# Mutating a minibinder against ribosomal protein uL10

The target is large ribosomal subunit protein uL10 from Betaproteobacteria.

Target sequence: MSLNLDSKKVVVAQVSETISTAQTVVVAEYAGVTVEKMTAIRKEARSKGVYLHVVKNTLARIAVQGTKFAPLADKMIGQLIYSVSDDPVAAAKVISDFAKANDKVKIVAGMYNEQLLDVAGVKQLAAIPSREELLAMVMGVMQQVPASFVRAVAALKDKKENEAA

Starting binder, the first template: MSDASWNFLVQMYMGGKPPSKEQLRRVLREEAKDNPSLLDAADELADELAKMAKTMSLETFFILLAGALDLLSDDDDDQ

Folding the sequences together gives this model.
Amino acid sequence: MSLNLDSKKVVVAQVSETISTAQTVVVAEYAGVTVEKMTAIRKEARSKGVYLHVVKNTLARIAVQGTKFAPLADKMIGQLIYSVSDDPVAAAKVISDFAKANDKVKIVAGMYNEQLLDVAGVKQLAAIPSREELLAMVMGVMQQVPASFVRAVAALKDKKENEAA
Amino acid sequence: MSDASWNFLVQMYMGGKPPSKEQLRRVLREEAKDNPSLLDAADELADELAKMAKTMSLETFFILLAGALDLLSDDDDDQ
């Protein structure tokens, strides 16, 4: 179904606004995914600050013009969903998990740090632990650190405690 | 840690190699900028991290760098 000109301008403006603060955009095919599965993943994505959008490719191409995401325009082929986040890894993680859970979901491309990513690049980005997961791992690796690093950390903690007093 | 520090960590990981000592000093000093008394500690941590980067896997180094940036964070002032 084709939108009239005014409706198309509204959709383009909405997509442009969404990507204006985005750090990462990931594009995936989603044809054949049930409404139930789509509803579930949209709810999970929102809880992680990720916005999942279905937009006509011609409108998406227009919306990315003049933005750092313009290189994605050449990848906008097929029935696509867009994963958008201001966190560098969250959009990739949501889509990667969606693809693992649904064989009909296929990652196409992404944009991160002004770089166009292929499927392998998106998967690499998705493999990075979240900020919270990463900090939880610190104690598990402390046996690998030299004593001088441990002393430097202790000195920093002492300085912070003295300043809080 | 700040969003800038988080973005640096992700860029380092995606680049596939550890940062230089100069990059480490810059990012740790930036995280400590609002607390000048921590600047010497930030430099010491950066120097130790630079030594460790030569002998550790990138994955282990990435975890420890995140820990260091979080320790320098001003987030405690919002408590």

Every structure and change in binding described here is computed, not measured.

## Y13V/M14A

In the binder's helix 1, Tyr13 touches target Ile128, while Met14 nestles among target Tyr112, Gln124, Leu125 and Ile128. Does Y13V/M14A weaken or strengthen binding?

Prediction: It weakens binding. Val13 still meets Ile128, but Ala14 only grazes the target. Lost methionine packing is the likely cause, though neither mutation is isolated.

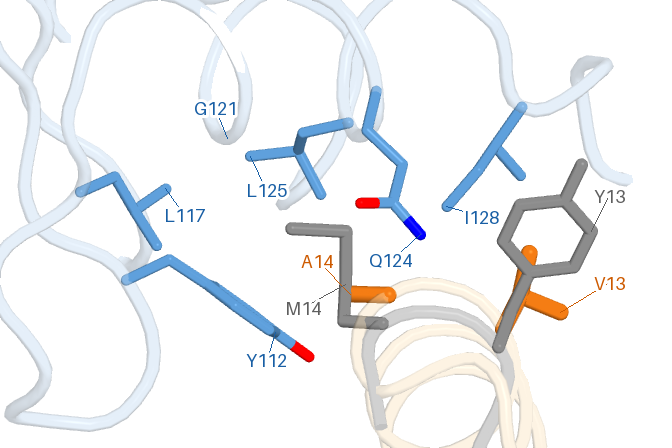
Y13V/M14A near target Tyr112, Gln124, Leu125 and Ile128, with old side chains gray, new ones orange and target residues blue. Only one of the repeated predictions is pictured each time, with dashes for its possible hydrogen bonds; a bond that most other predictions lack is treated as absent in the text.

## L49F

Binder Leu49, in helix 3, rests against target Phe149. Does L49F give better affinity than the template has?

Prediction: No, about equal affinity. Phe49 meets the same ring while nearby contacts come and go, suggesting that either hydrophobic side chain suffices.

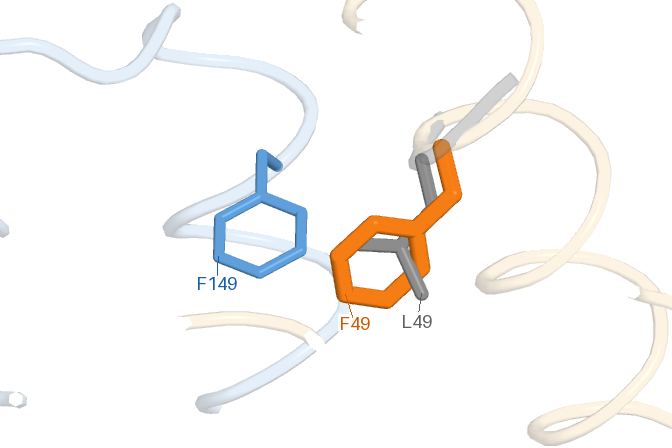
L49F beside target Phe149.

## V10R/L49A

Binder Val10, in helix 1, sits against target Pro88, Val89 and Tyr112; Leu49 meets target Phe149. Is V10R/L49A affinity-enhancing, affinity-reducing or neutral?

Prediction: Strongly affinity-reducing. Arg10 hydrogen-bonds to Tyr112 but loses Val89, Ala49 scarcely reaches Phe149, and binder Asp3 loses its salt bridge to target Arg131. A bulky charge in a nonpolar patch and thinner packing may both contribute.

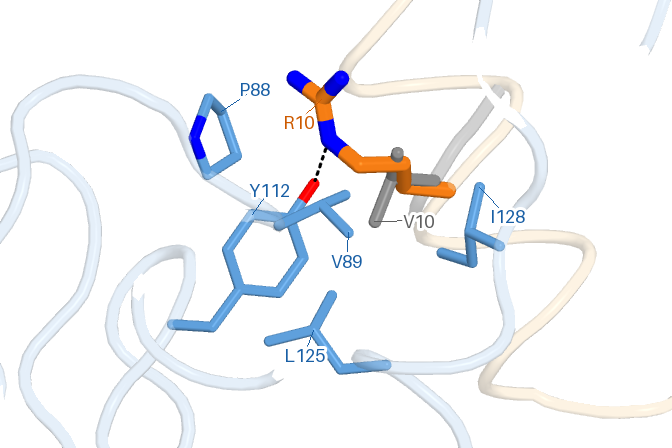
V10R among target Pro88, Val89, Tyr112, Leu125 and Ile128.

## F62W

Binder Phe62, in helix 4, lies against target Ile128 and Leu134. Does F62W loosen or tighten the binder's grip?

Prediction: Neither, the grip is essentially unchanged. Trp62 also reaches target Pro129, while binder Asn7 loses its hydrogen bond to target Gln23. The larger ring apparently fits without net benefit.

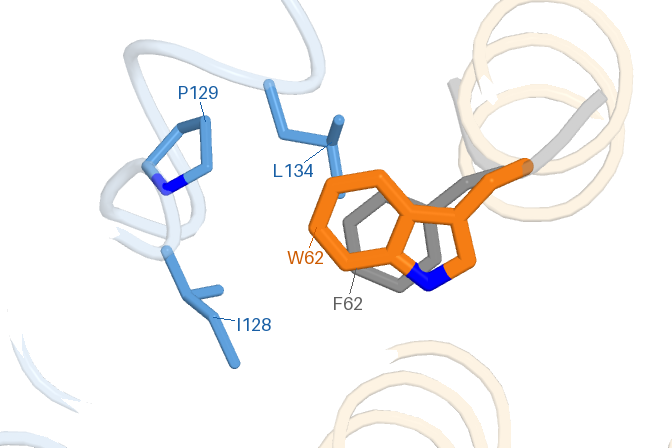
F62W beside target Ile128, Pro129 and Leu134.

## L49P/L64P

Binder Leu49 touches target Phe149, and Leu64, in helix 4, touches target Val141 and Val145. Does L49P/L64P make the binder stick better?

Prediction: No, it makes binding far worse. Neither proline keeps a steady target contact, and the binder shifts position. Proline lacks the backbone hydrogen that helices rely on, so both helices may be disrupted.

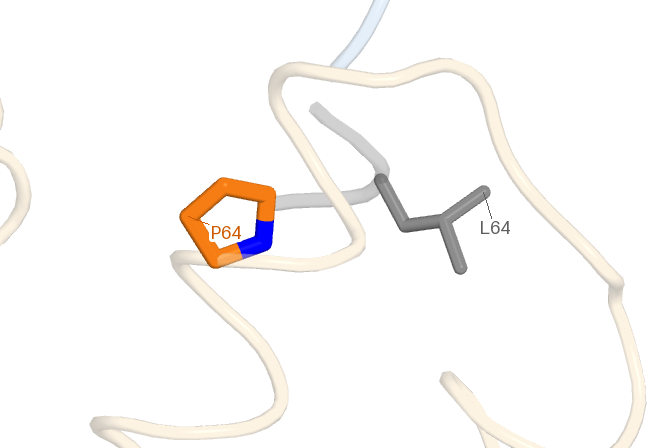
L64P, with the old binder overlaid on the new pose and no target residue close enough to draw.

## V10W

Binder Val10 fits against target Pro88, Val89 and Tyr112. Does V10W weaken or strengthen binding?

Prediction: It weakens binding greatly. Trp10 additionally reaches target Leu125 and Ile128, but binder Trp6 loses target Pro88 and its hydrogen bond to target Asp87. Together with the arginine candidate, this suggests that bulk here disturbs neighboring contacts.

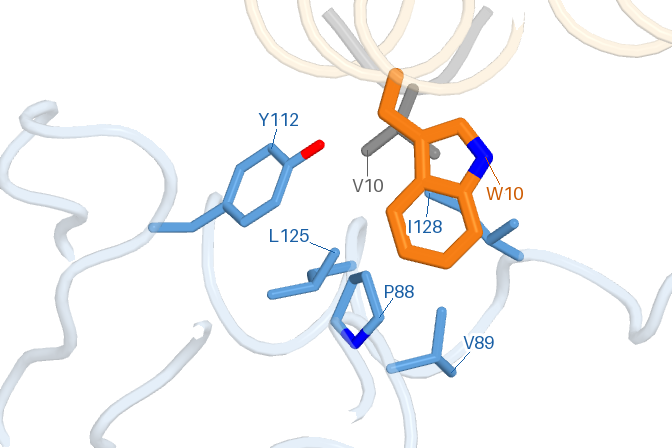
V10W among target Pro88, Val89, Tyr112, Leu125 and Ile128.

## L9Q/D70G

Binder Leu9, in helix 1, grazes target Leu134; Asp70, in helix 4, leans on target Leu135. Does L9Q/D70G improve on the template's affinity?

Prediction: No, poorer affinity. Gln9 still grazes Leu134, while Gly70 loses Leu135. Glycine may loosen its helix and glutamine may impair the binder's internal packing, but their effects cannot be separated here.

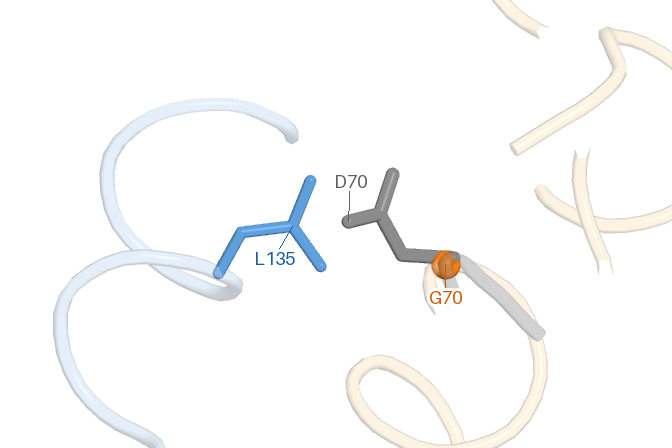
D70G beside target Leu135.

## Y13R/A41D

Binder Tyr13 contacts target Ile128, and Ala41, in helix 3, contacts target Leu156. Is Y13R/A41D affinity-enhancing, affinity-reducing or neutral?

Prediction: Affinity-enhancing, and this candidate becomes the template. Both contacts persist, Asp41 forms a salt bridge with target Lys159, and binder Met14 gains a backbone hydrogen bond with target Gln124. A polar partner for the lysine plausibly helps, though neither mutation can take sole credit.

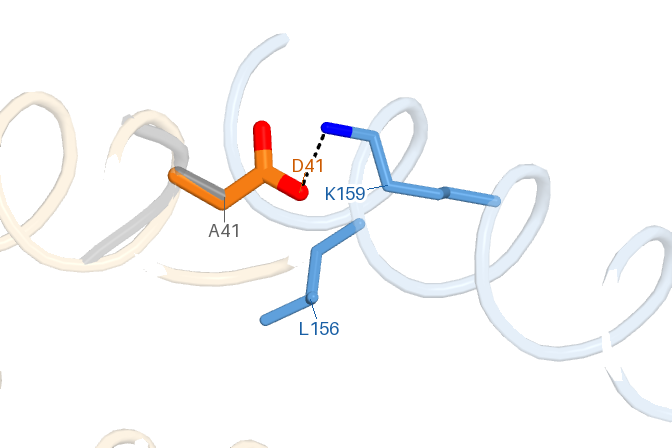
A41D beside target Leu156 and Lys159.

## D41T/L72A

Binder Asp41 pairs with target Lys159 and, like Leu72 in helix 4, touches target Leu156. Does D41T/L72A loosen or tighten the grip?

Prediction: Neither, it holds about steady. Thr41 hydrogen-bonds to Lys159 and adds target Ala155, while Ala72 only brushes Leu156. The hydrogen bond may stand in for the salt bridge. The template keeps Asp41 and Leu72.

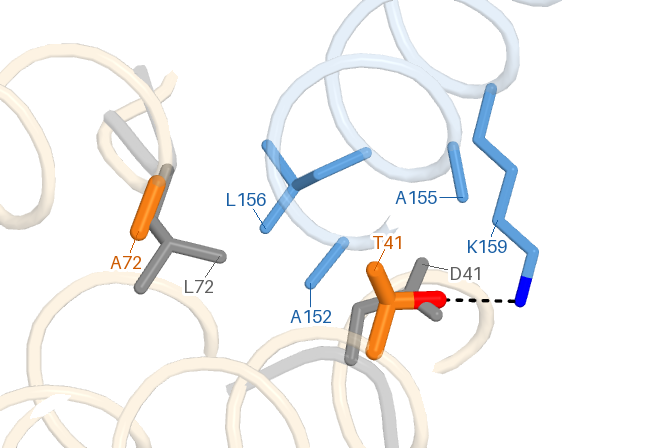
D41T/L72A near target Ala152, Ala155, Leu156 and Lys159.

## R13P

Binder Arg13 lies along target Ile128. Does R13P make the binder stick better?

Prediction: No, binding worsens. Pro13 keeps Ile128 and gains a backbone hydrogen bond with target Gln124, but binder Met14 loses its own. Proline probably distorts this part of helix 1.

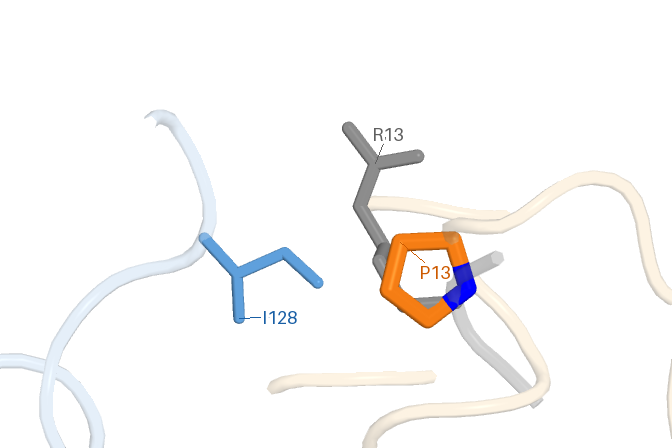
R13P beside target Ile128.

## K17R

Binder Lys17 sits in a loop without lasting target contact. Does K17R weaken or strengthen binding?

Prediction: Neither; it is steady. Arg17 also finds no regular partner, so keeping the charge probably changes little.

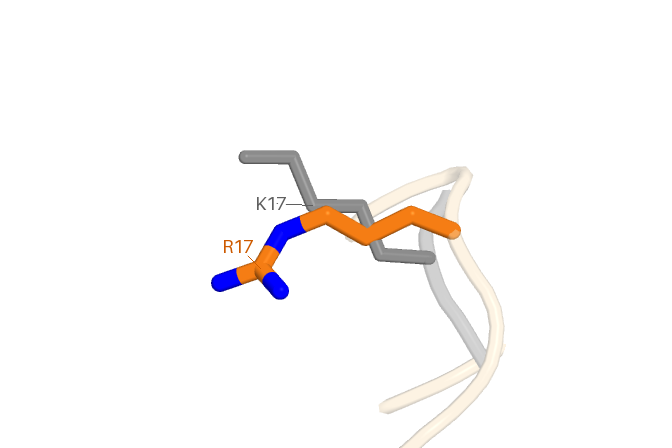
K17R, with no target residue close enough to draw.

## S37D/I63M

Binder Ser37, in helix 3, hydrogen-bonds to target Glu163 and has a backbone bond with target Lys159. Ile63, in helix 4, contacts target Leu134, Met137, Val138 and Val141. Does S37D/I63M give better affinity than the template has?

Prediction: No, poorer affinity. Asp37 faces Glu163 with a like charge, and Met63 loses Val138. Repulsion, poorer packing or both could be responsible.

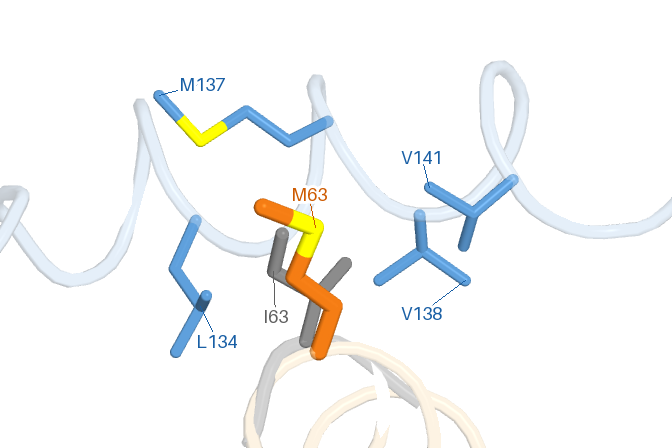
I63M among target Leu134, Met137, Val138 and Val141.

## F62M

Binder Phe62 spans target Ile128 and Leu134. Is F62M affinity-enhancing, affinity-reducing or neutral?

Prediction: Affinity-enhancing, so F62M joins the template. Met62 touches the same residues, leaving the gain unexplained by contacts. A flexible chain may settle here more easily than an aromatic ring.

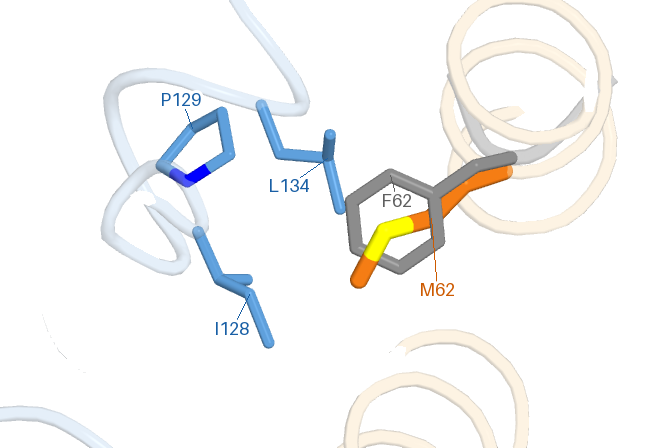
F62M beside target Ile128, Pro129 and Leu134.

## L9N

Binder Leu9 makes only glancing contact with target Leu134. Does L9N loosen or tighten the grip?

Prediction: It loosens the grip greatly. Asn9 still skims Leu134, but binder Met62 loses target Ile128 and Leu134. Leucine probably supports the interface from behind, which also fits the decline with L9Q/D70G.

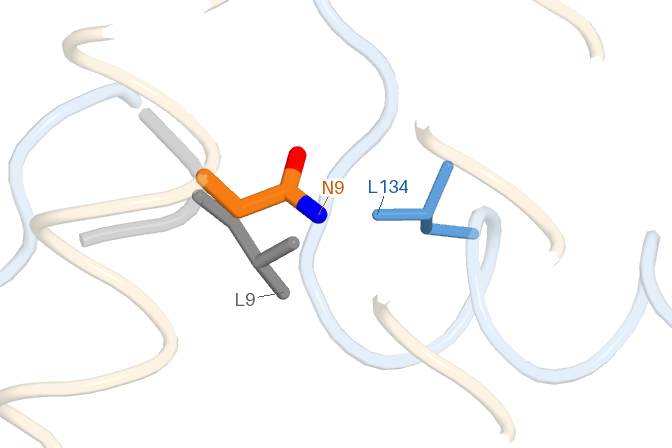
L9N beside target Leu134.

## Q11R

Binder Gln11, in helix 1, touches target Asn113 and makes a backbone hydrogen bond with target Tyr112. Does Q11R make the binder stick better?

Prediction: No, binding stays roughly where it was. Arg11 keeps the hydrogen bond and drops the Asn113 contact, which appears dispensable.

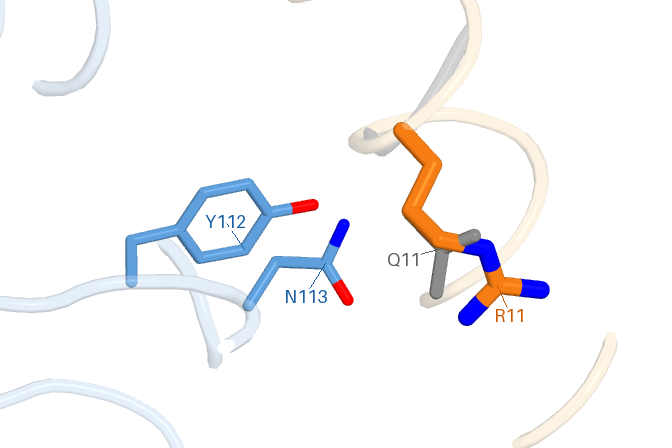
Q11R beside target Tyr112 and Asn113.

## E30N/A68V

Neither binder Glu30, in helix 2, nor Ala68, in helix 4, consistently touches the target. Does E30N/A68V weaken or strengthen binding?

Prediction: Neither. Asn30 remains uninvolved, while binder Val68 and Leu64 reach target Phe149. Losses along helix 3, including the hydrogen bond from Glu48 to target Ser148, may cancel that gain.

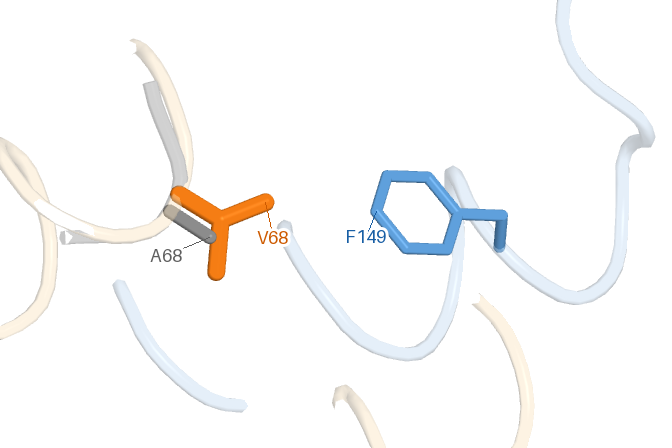
A68V beside target Phe149.

## Q11R/A68V

Binder Gln11 engages target Tyr112 and Asn113, whereas Ala68 has no steady partner. Does Q11R/A68V improve on the template's affinity?

Prediction: No, about equal affinity. Arg11 keeps both contacts and Val68 reaches target Phe149, but binder Glu44 and Leu45 lose target Ala152. Again, packing seems to be traded rather than added.

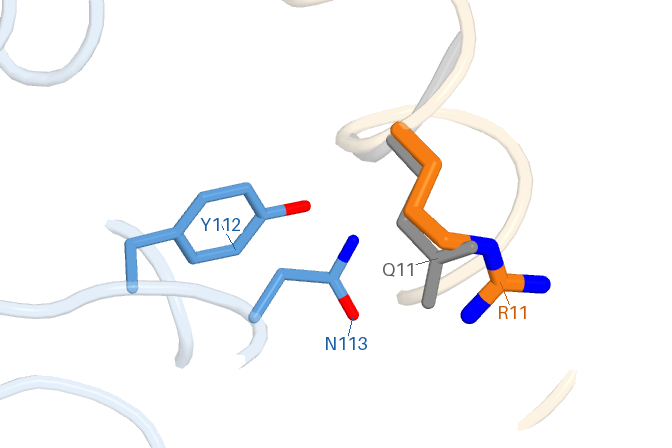
Q11R beside target Tyr112 and Asn113.

## What the target wants from a binder

The best design carries Y13R/A41D/F62M. It is predicted to bind better than the start, with a confidently modelled interface.

Final sequence: MSDASWNFLVQMRMGGKPPSKEQLRRVLREEAKDNPSLLDDADELADELAKMAKTMSLETFMILLAGALDLLSDDDDDQ

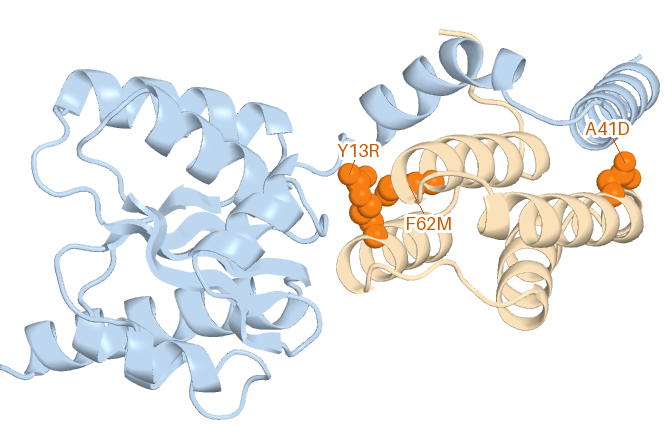
The final complex, with the target pale blue, the binder pale orange and the Y13R/A41D/F62M side chains as orange spheres.

The predictions favor a broad hydrophobic interface. On binder helix 1, that means Trp6 and a compact Val10 against target Pro88 and Val89, a long nonpolar Met14 near target Tyr112, and Leu9 in apparent support. On helix 3, Leu45, Leu49 and Met52 surround target Phe149. On helix 4, Ile63, Leu64 and Leu71 cover nonpolar target residues, and position 62 favors methionine over phenylalanine or tryptophan.

At the edges, the models favor complementary polar partners: Asp3 for target Arg131, Ser37 for target Glu163, and Asp41, or perhaps threonine, for target Lys159. Arg13 lies against target Ile128, though its contribution is not separated from that of Asp41.

The predictions argue against bulk at binder position 10, polar residues at 9 and prolines in interface helices. Less certainly, because the mutations come in pairs, they disfavor shortening Met14 or placing an acid beside target Glu163.